# Shaping a minibinder against a DinB-like protein

A protein surface that mixes charged groups with exposed hydrophobic ones poses a chemical problem: a partner must cover the greasy parts while replacing the water it strips from the polar ones. The largely helical site considered here, on a DinB-like domain-containing protein from unclassified Blastocatellia, was such a surface. All structures and binding effects described below were predicted by computation, and none was measured.

Target sequence: MGNVDSFSAEFERLHCNLIEVLNLIPEDRLYWKPFESASFLRVYSCAELIVHIGAVVEYTFNGITSNFWDDPFEWTLREHLSTHALVAEYLEEAARVRRLAFEQMTDQDLSKTLYFPNGAPSTISELLLRALSHAAHHRGQVYAYVHLFSNARLPAIDARVR

Starting binder sequence: MELSPEDREARRLRRERRKLLEELNKITVRPFFPGEELTPEEKKRFLDLIRQIKEVTDIEKFRRFARFYYDRFPDYFGDEIRELLR

Folding the sequences together gives this model.
């Protein structure tokens, strides 16, 4: 398994984890927040964190494939995706961008440098690692929230050997 | 909760932009990862998609996005992208 295949498998597992955990959240808990915050702090609900993960994926892979560095997070939040189906649809839209990118990517591409609009450089492997780290961080937040209202077994994060 | 008319239109434009970017990504991955060149048909399709993206994207964001193709791949796109940057 090459390095691109390893990245692709990790993004796919993260996607499947999110679809599974989304199905564990009652509809009245999608936008539930565990506490009220001060006006200067932004507290995100499960649905908002899941949308954030989709936005990280969409942003990253549109940047890699087309140099389109517009962060869709705030605009996607304004859509207020109010049902499980709408949230899952967005995750699947982001996953299609990712899968198309990985379909064309080779291990040789991972060391290539891209430039953000402000001129800052990054290799493709650094972008992928940061995107996975960011998405995994928010996955962890969602899992913690679900533990507040459910005893369900949450989807396994690590690879399993039979 | 009902979206305002302005938010509904913004959602429509953003969804259309996502569809156009998906079609563009089928073409652009190859030139960004060197070793392949666009066919004349692919170049025409690319330019048509870029023009459509301009119509559904904020002009400042569009200019930053499209300038990359002009600066990086001038042999592929040349004057057509320069016109769109106006």
């Amino acid at each position: 398994m090459g390095n691109v295949d390893s990245f692709s498998a990790e993004f796919e597992r993260l996607h499947c984890n999110l679809i599974e955990v989304l199905n564990l959240i009652p509809e009245d808990r999608l936008y539930w927040k565990p506490f009220e915050s001060a006006s200067f702090l932004r507290v995100y609900s499960c649905a908002e964190l899941i949308v954030h993960i989709g936005a990280v994926v969409e942003y990253t892979f549109n940047g890699i494939t087309s140099n389109f560095w517009d962060d869709p997070f705030e605009w996607t939040l304004r859509e207020h995706l109010s049902t499980h189906a709408l949230v899952a649809e967005y995750l699947e839209e982001a996953a299609r961008v990712r899968r198309l990118a990985f379909e064309q990517m080779t291990d040789q591409d991972l060391s290539k440098t891209l430039y953000f609009p402000n001129g800052a450089p990054s290799t493709i492997s650094e972008l992928l690692l940061r995107a996975l780290s960011h998405a995994a961080h928010h996955r962890g937040q969602v899992y913690a929230y679900v533990h507040l209202f459910s005893n369900a077994r949450l989807p396994a994060i690590d690879a399993r050997v039979r | 909760m009902e979206l305002s008319p302005e938010d509904r239109e913004a959602r429509r434009l953003r969804r259309e932009r996502r569809k156009l970017l998906e079609e563009l990504n089928k073409i652009t991955v190859r030139p960004f990862f060197p070793g392949e060149e666009l066919t004349p048909e692919e170049k025409k399709r690319f330019l048509d998609l870029i023009r459509q993206i301009k119509e559904v994207t904020d002009i400042e964001k569009f200019r930053r996005f499209a300038r990359f193709y002009y600066d990086r791949f001038p042999d592929y796109f040349g004057d057509e992208i320069r016109e769109l940057l106006r």

The 86-residue binder laid its first helix along the site, with its third helix beside target residues S66 to D70. Each step mutated the incumbent, the best design up to that point. Mutations always refer to the binder.

## Step 1: F33->L/I50->A

F33->L/I50->A outperformed the starting design in silico and became the incumbent. At the end of helix 1, F33 had made no lasting contact, whereas leucine settled against target I64 and L114. Position 50, in helix 2, stayed clear of the target. The new hydrophobic contact plausibly helped, although neither mutation was tested alone.

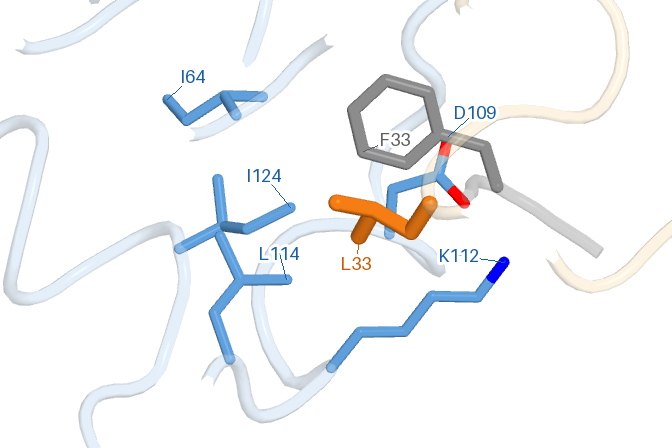
F33->L near target I64 and L114, with the old binder overlaid on the new pose: old side chain gray, new one orange, target residues blue. Here and below, any dashes link polar atoms that lie close in one sampled model; the description keeps to bonds found in a majority of the models.

## Step 2: R15->V/T28->E/L33->V

R15->V/T28->E/L33->V gave a far poorer predicted binder and was discarded. Along helix 1, V15 lost arginine's salt bridge to target E79, and E28 lost threonine's hydrogen bonds to target S66 and the T65 backbone. The shorter V33 left target I64 and L114 and only grazed K112. Any of these losses could have mattered.

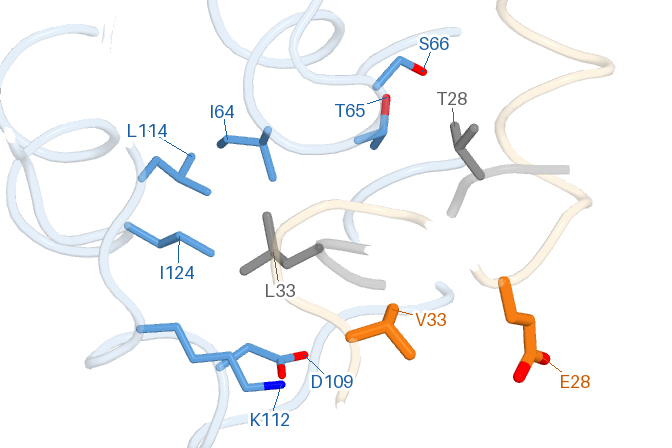
L33->V and T28->E beside target I64, T65, S66, K112 and L114.

## Step 3: N25->E

With N25->E, the design was expected to be a much weaker binder, so the incumbent stood. Asparagine, in helix 1, had hydrogen-bonded to target N62, T65 and S66. Glutamate instead lay against target T65 and L100 and bonded to the A101 backbone. A short amide that both donates and accepts hydrogen bonds apparently suited this polar cluster better than a longer, charged group.

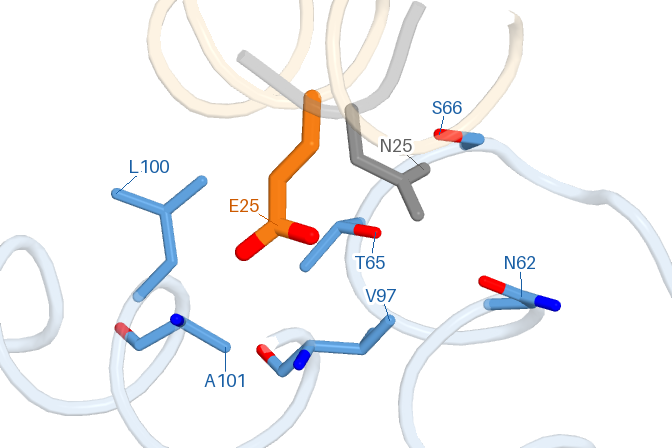
N25->E among target N62, T65, S66, L100 and A101.

## Step 4: R64->V

R64->V underperformed in silico and was dropped. Both arginine and valine at this helix 3 position touched target P117, so the contacts did not explain the decline.

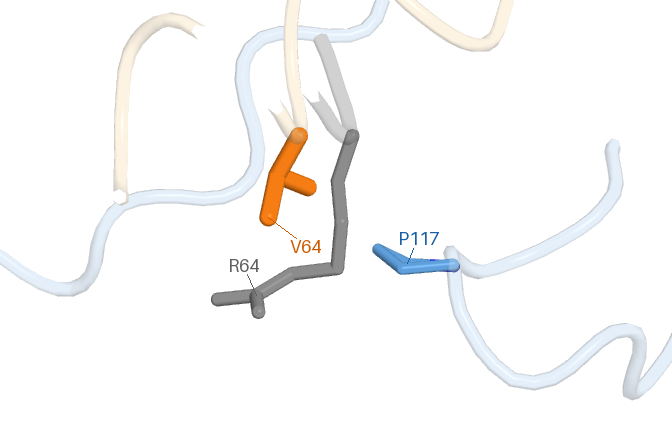
R64->V next to target P117.

## Step 5: V29->L/I53->Y

V29->L/I53->Y was a far poorer predicted binder and was rejected. V29, in helix 1, had nestled among target T65, L100 and Q104, while I53, in helix 2, lay off the interface. The mutant could not be placed reliably on the target. Either larger side chain might have caused crowding, at the interface or within the binder.

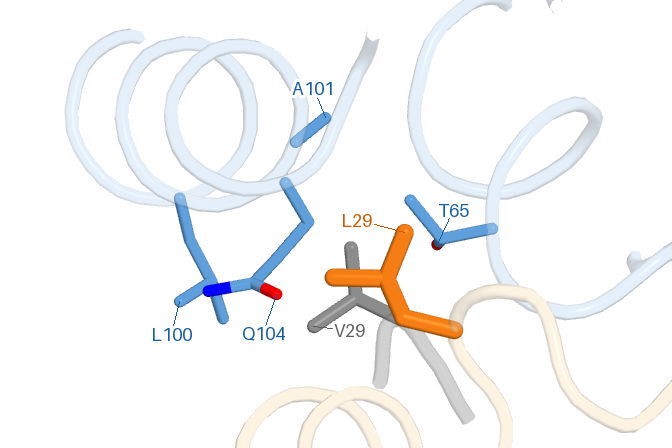
V29->L with target T65, L100 and Q104.

## Step 6: R18->K/F65->M/Y69->D

R18->K/F65->M/Y69->D underperformed badly in silico, leaving the incumbent in place. R18, in helix 1, had bridged target E58 and E79, bonded to T76 and touched Y90; lysine paired with E58 and E93. In helix 3, M65 kept phenylalanine's contact with target F68 and added W69 and D70, but D69 lost tyrosine's hydrogen bond to the target S66 backbone. The binder also moved, obscuring each mutation's share.

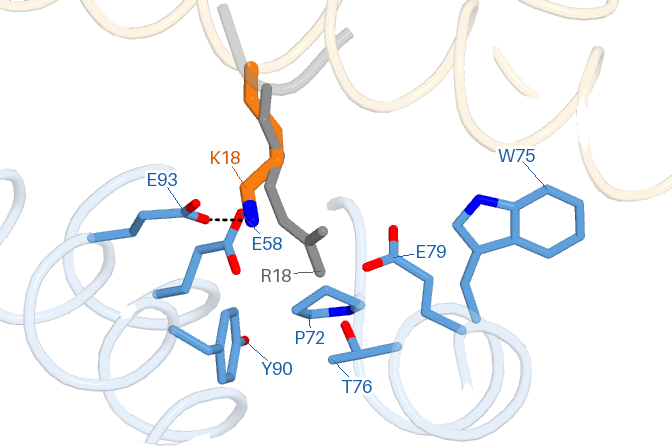
R18->K amid target E58, T76, E79, Y90 and E93.

## Step 7: F32->L

F32->L was expected to be a much weaker binder and was set aside. The ring, late in helix 1, had contacted target I64, M105, D109 and I124. Leucine held no consistent contact, and the binder docked differently. Keeping the position hydrophobic was evidently not enough to preserve the fit.

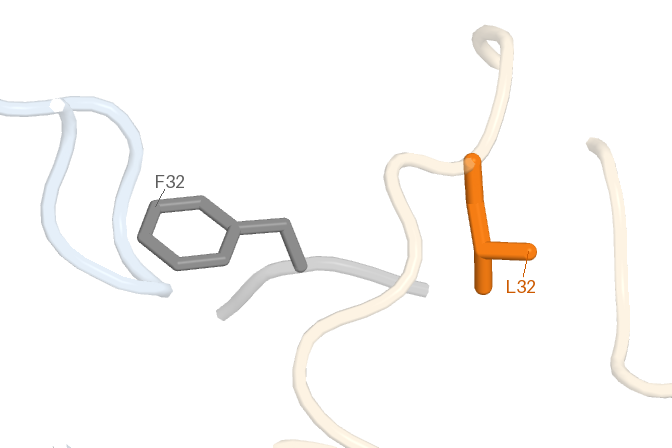
F32->L, with the old binder overlaid on the new pose and no target residue near enough to draw.

## Step 8: R11->L

R11->L produced a better predicted binder, which became the incumbent. Arginine, early in helix 1, had only brushed target E79, whereas leucine rested against both W75 and E79. Binder D7 regained a salt bridge to target R78, although binder R18 lost one to E58. Covering the exposed tryptophan with a nonpolar side chain probably outweighed giving up a little-used charge.

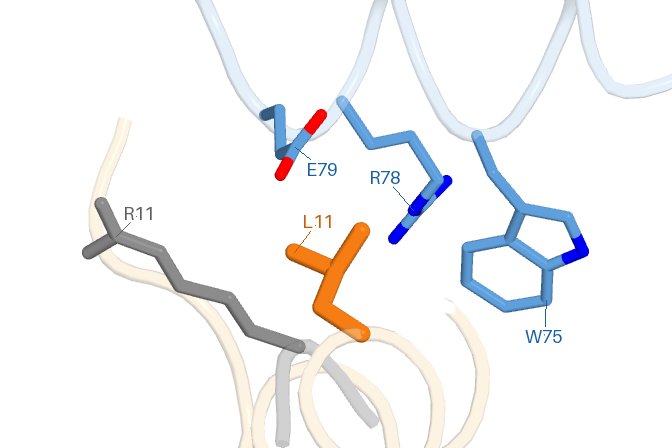
R11->L beside target W75, R78 and E79.

## Step 9: R64->I

In silico, R64->I underperformed by a wide margin and was not kept. Arginine had touched target P117, but isoleucine met target T76 in a different binding arrangement. Like valine, it removed a long, charged side chain that may have helped orient helix 3.

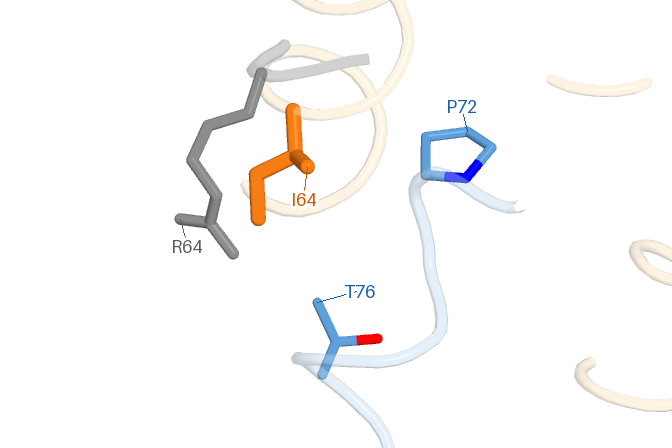
R64->I near target P72 and T76, with the old binder overlaid on the new pose.

## Step 10: R14->A/K44->E/D48->E

R14->A/K44->E/D48->E was a poorer predicted binder, and the incumbent remained. R14, in helix 1, had paired with target E58 and lain against P72 and W75; alanine retained only W75. Positions 44 and 48, in helix 2, never engaged the target. Losing arginine's reach was a likely cause, though added negative charge facing an acidic site could also have contributed.

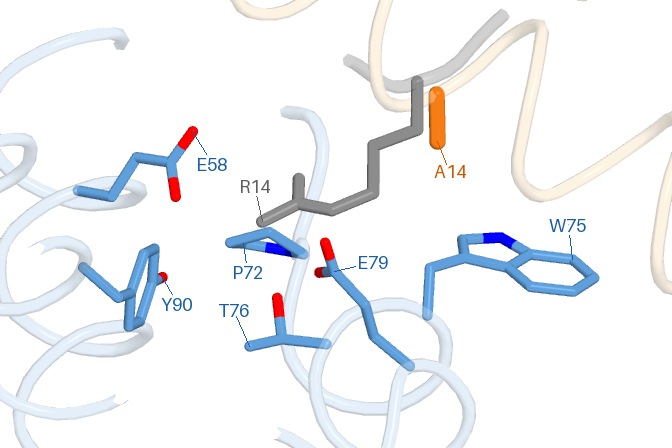
R14->A with target E58, P72 and W75.

## Step 11: T57->S/R64->L

The T57->S/R64->L design was expected to be a far weaker binder and was discarded. Loop residue T57 had leaned on target F68, whereas serine, lacking its methyl group, merely skimmed F73. L64 left target P117 and scarcely reached P72 as the binder slid. The result was consistent with the earlier aliphatic replacements of R64.

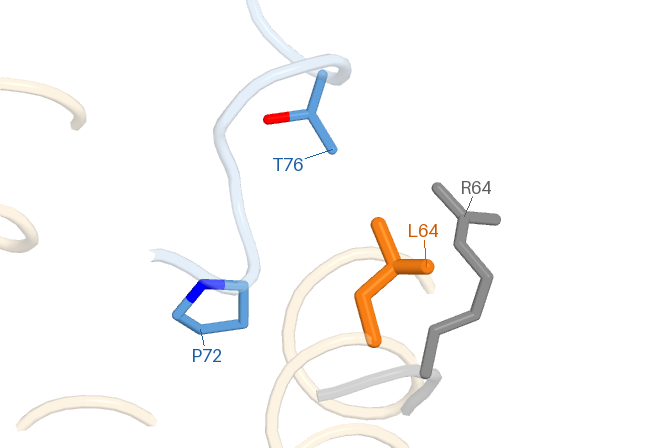
R64->L near target P72 and T76, with the old binder overlaid on the new pose.

## Step 12: A10->I/R17->Y/Y69->S

A10->I/R17->Y/Y69->S strongly underperformed in silico and was rejected. In the displaced binder, I10 met target E79 where alanine had met W75. R17, in helix 1, had both covered target F68 and paired with D70, but neutral tyrosine made only glancing contact with F68. S69 lost its predecessor's hold on target S66. Several separate anchors had thus changed together.

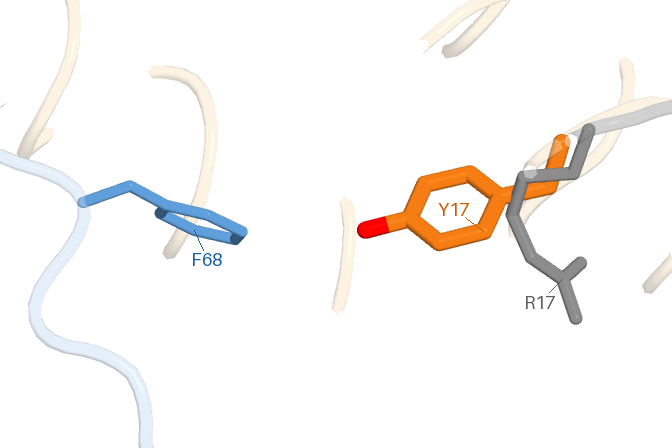
R17->Y beside target F68, with the old binder overlaid on the new pose.

## Step 13: D7->E/F32->V/P34->R

D7->E/F32->V/P34->R was expected to be a stronger binder and became the incumbent. The longer E7 kept the salt bridge to target R78 and also reached W75. V32 sat against target T65 and S66, where phenylalanine had touched I64, T65 and L114. P34 had hardly met the target, but arginine bonded to its Q104 backbone and paired with D109, despite the like charge of nearby K112. Binder V29 gained a backbone hydrogen bond to target T65, while binder L33 left I64. The new polar contacts may have offset the smaller hydrophobic footprint, but no mutation could be credited individually.

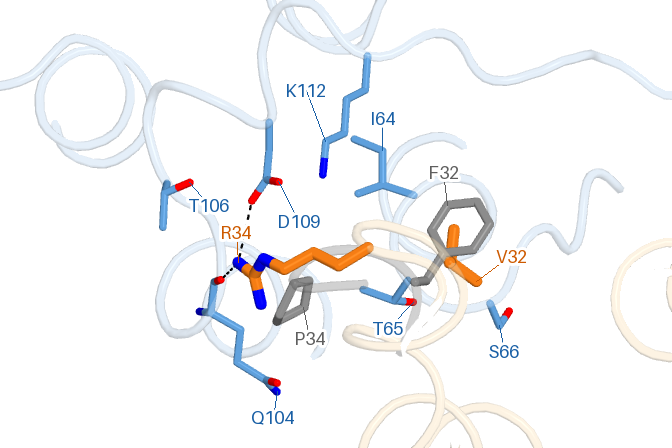
F32->V and P34->R beside target T65, S66, Q104, D109 and K112.

## Step 14: A10->T/R15->L/R18->E

A10->T/R15->L/R18->E yielded a poorer predicted binder and was dropped. T10 preserved alanine's contact with target W75, but L15 lost the salt bridge to E79. E18 gave up arginine's pairing with target E93 and placed a negative charge beside E58. Repulsion and lost ion pairs offered a reasonable explanation.

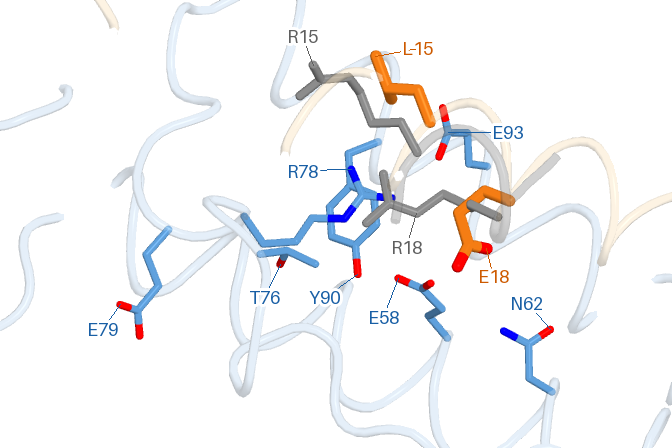
R18->E and R15->L facing target E58, E79 and E93.

## Step 15: E22->L/Y69->R

E22->L/Y69->R underperformed severely in silico, so the incumbent held. In helix 1, L22 exchanged a salt bridge to target R96 for nonpolar contact with R96 and V97. R69 lost the hydrogen bond to the target S66 backbone and only brushed N67. The added packing apparently did not make up for the polar losses.

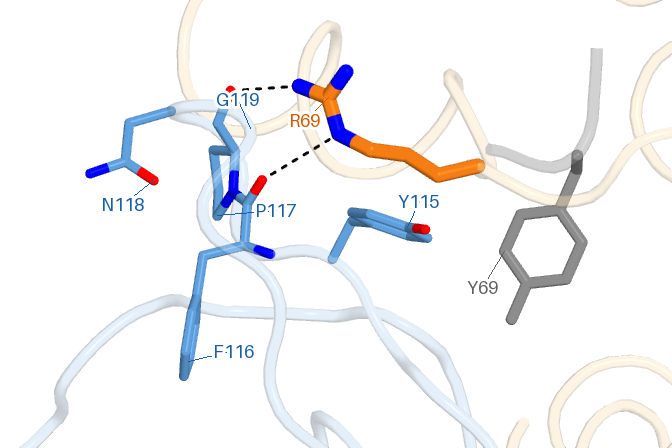
Y69->R near target Y115 to G119, with the old binder overlaid on the new pose.

## Step 16: E7->R/R34->F

E7->R/R34->F was a much poorer predicted binder and was not retained. With its charge reversed, position 7 left target R78 and W75 for E79, and binder L11 and R15 lost their previous partners. F34 still touched target Q104 and D109 but could supply neither arginine's hydrogen bond nor its salt bridge. Both ends of helix 1 had probably been loosened.

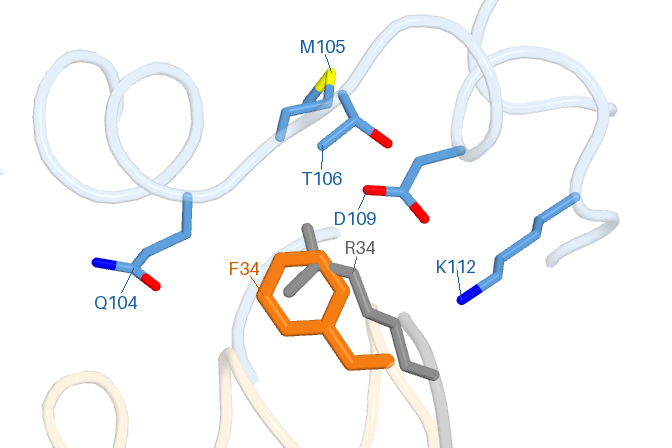
R34->F beside target Q104, D109 and K112.

## Step 17: R14->F/V29->H/Y69->L

R14->F/V29->H/Y69->L was expected to be a far weaker binder and was rejected. R14 had paired with target D70 and covered W75; phenylalanine went to L77 and Y90 instead. H29 kept the backbone bond to target T65 and added a hydrogen bond to Q104, while L69 lost the bond to S66. The binder moved, and its E7 and A10 left target W75, so the new contacts seemingly came at the expense of established ones.

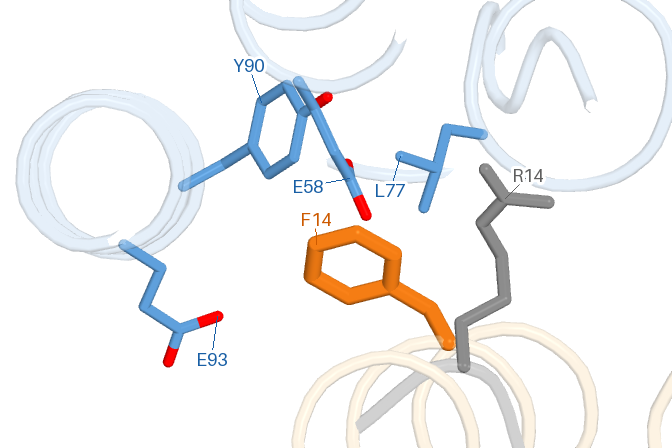
R14->F among target E58, L77, Y90 and E93.

## The resulting design

The best design came from step 13 and carried D7->E/R11->L/F32->V/F33->L/P34->R/I50->A. It was a far better predicted binder than the starting design, with a confidently modelled interface.

Final binder sequence: MELSPEEREALRLRRERRKLLEELNKITVRPVLRGEELTPEEKKRFLDLARQIKEVTDIEKFRRFARFYYDRFPDYFGDEIRELLR

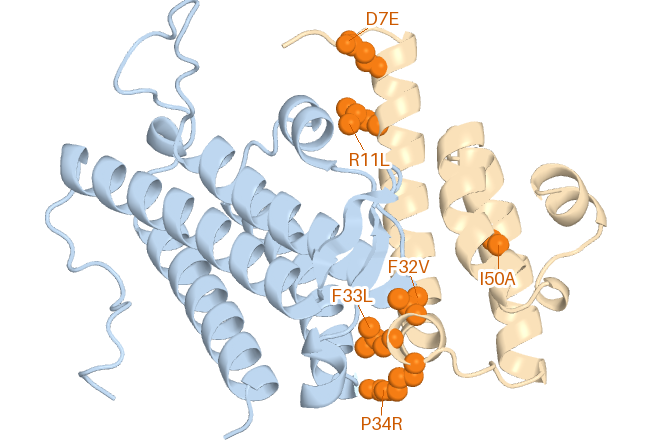
The whole final complex, with the target pale blue, the binder pale orange and side chains that differ from the start as orange spheres.

## What the predictions favored

Helix 1 carried most of the interface. The predictions favored leucine at binder position 11 over target W75, flanked by an acid at 7 for target R78 and a small residue at 10. Arginines at 14, 15, 17 and 18 matched the acidic patch of target E58, D70, E79 and E93, while binder E22 complemented target R96.

Around target T65 and S66, the preferred binder residues were compact: the hydrogen-bonding N25 and T28, and valines at 29 and 32. Binder L33 and R34 completed the helix near target D109. Binder L21, T57 and F65 covered target F68, binder K61 paired with target D70, and binder Y69 bonded to the target S66 backbone.

The clearest changes to avoid, each tested alone, were glutamate at 25, leucine at 32, and valine or isoleucine in place of R64. Removing the arginines facing the acidic patch, enlarging V29 or replacing Y69 also always accompanied poorer predicted binding, although only in combination with other mutations.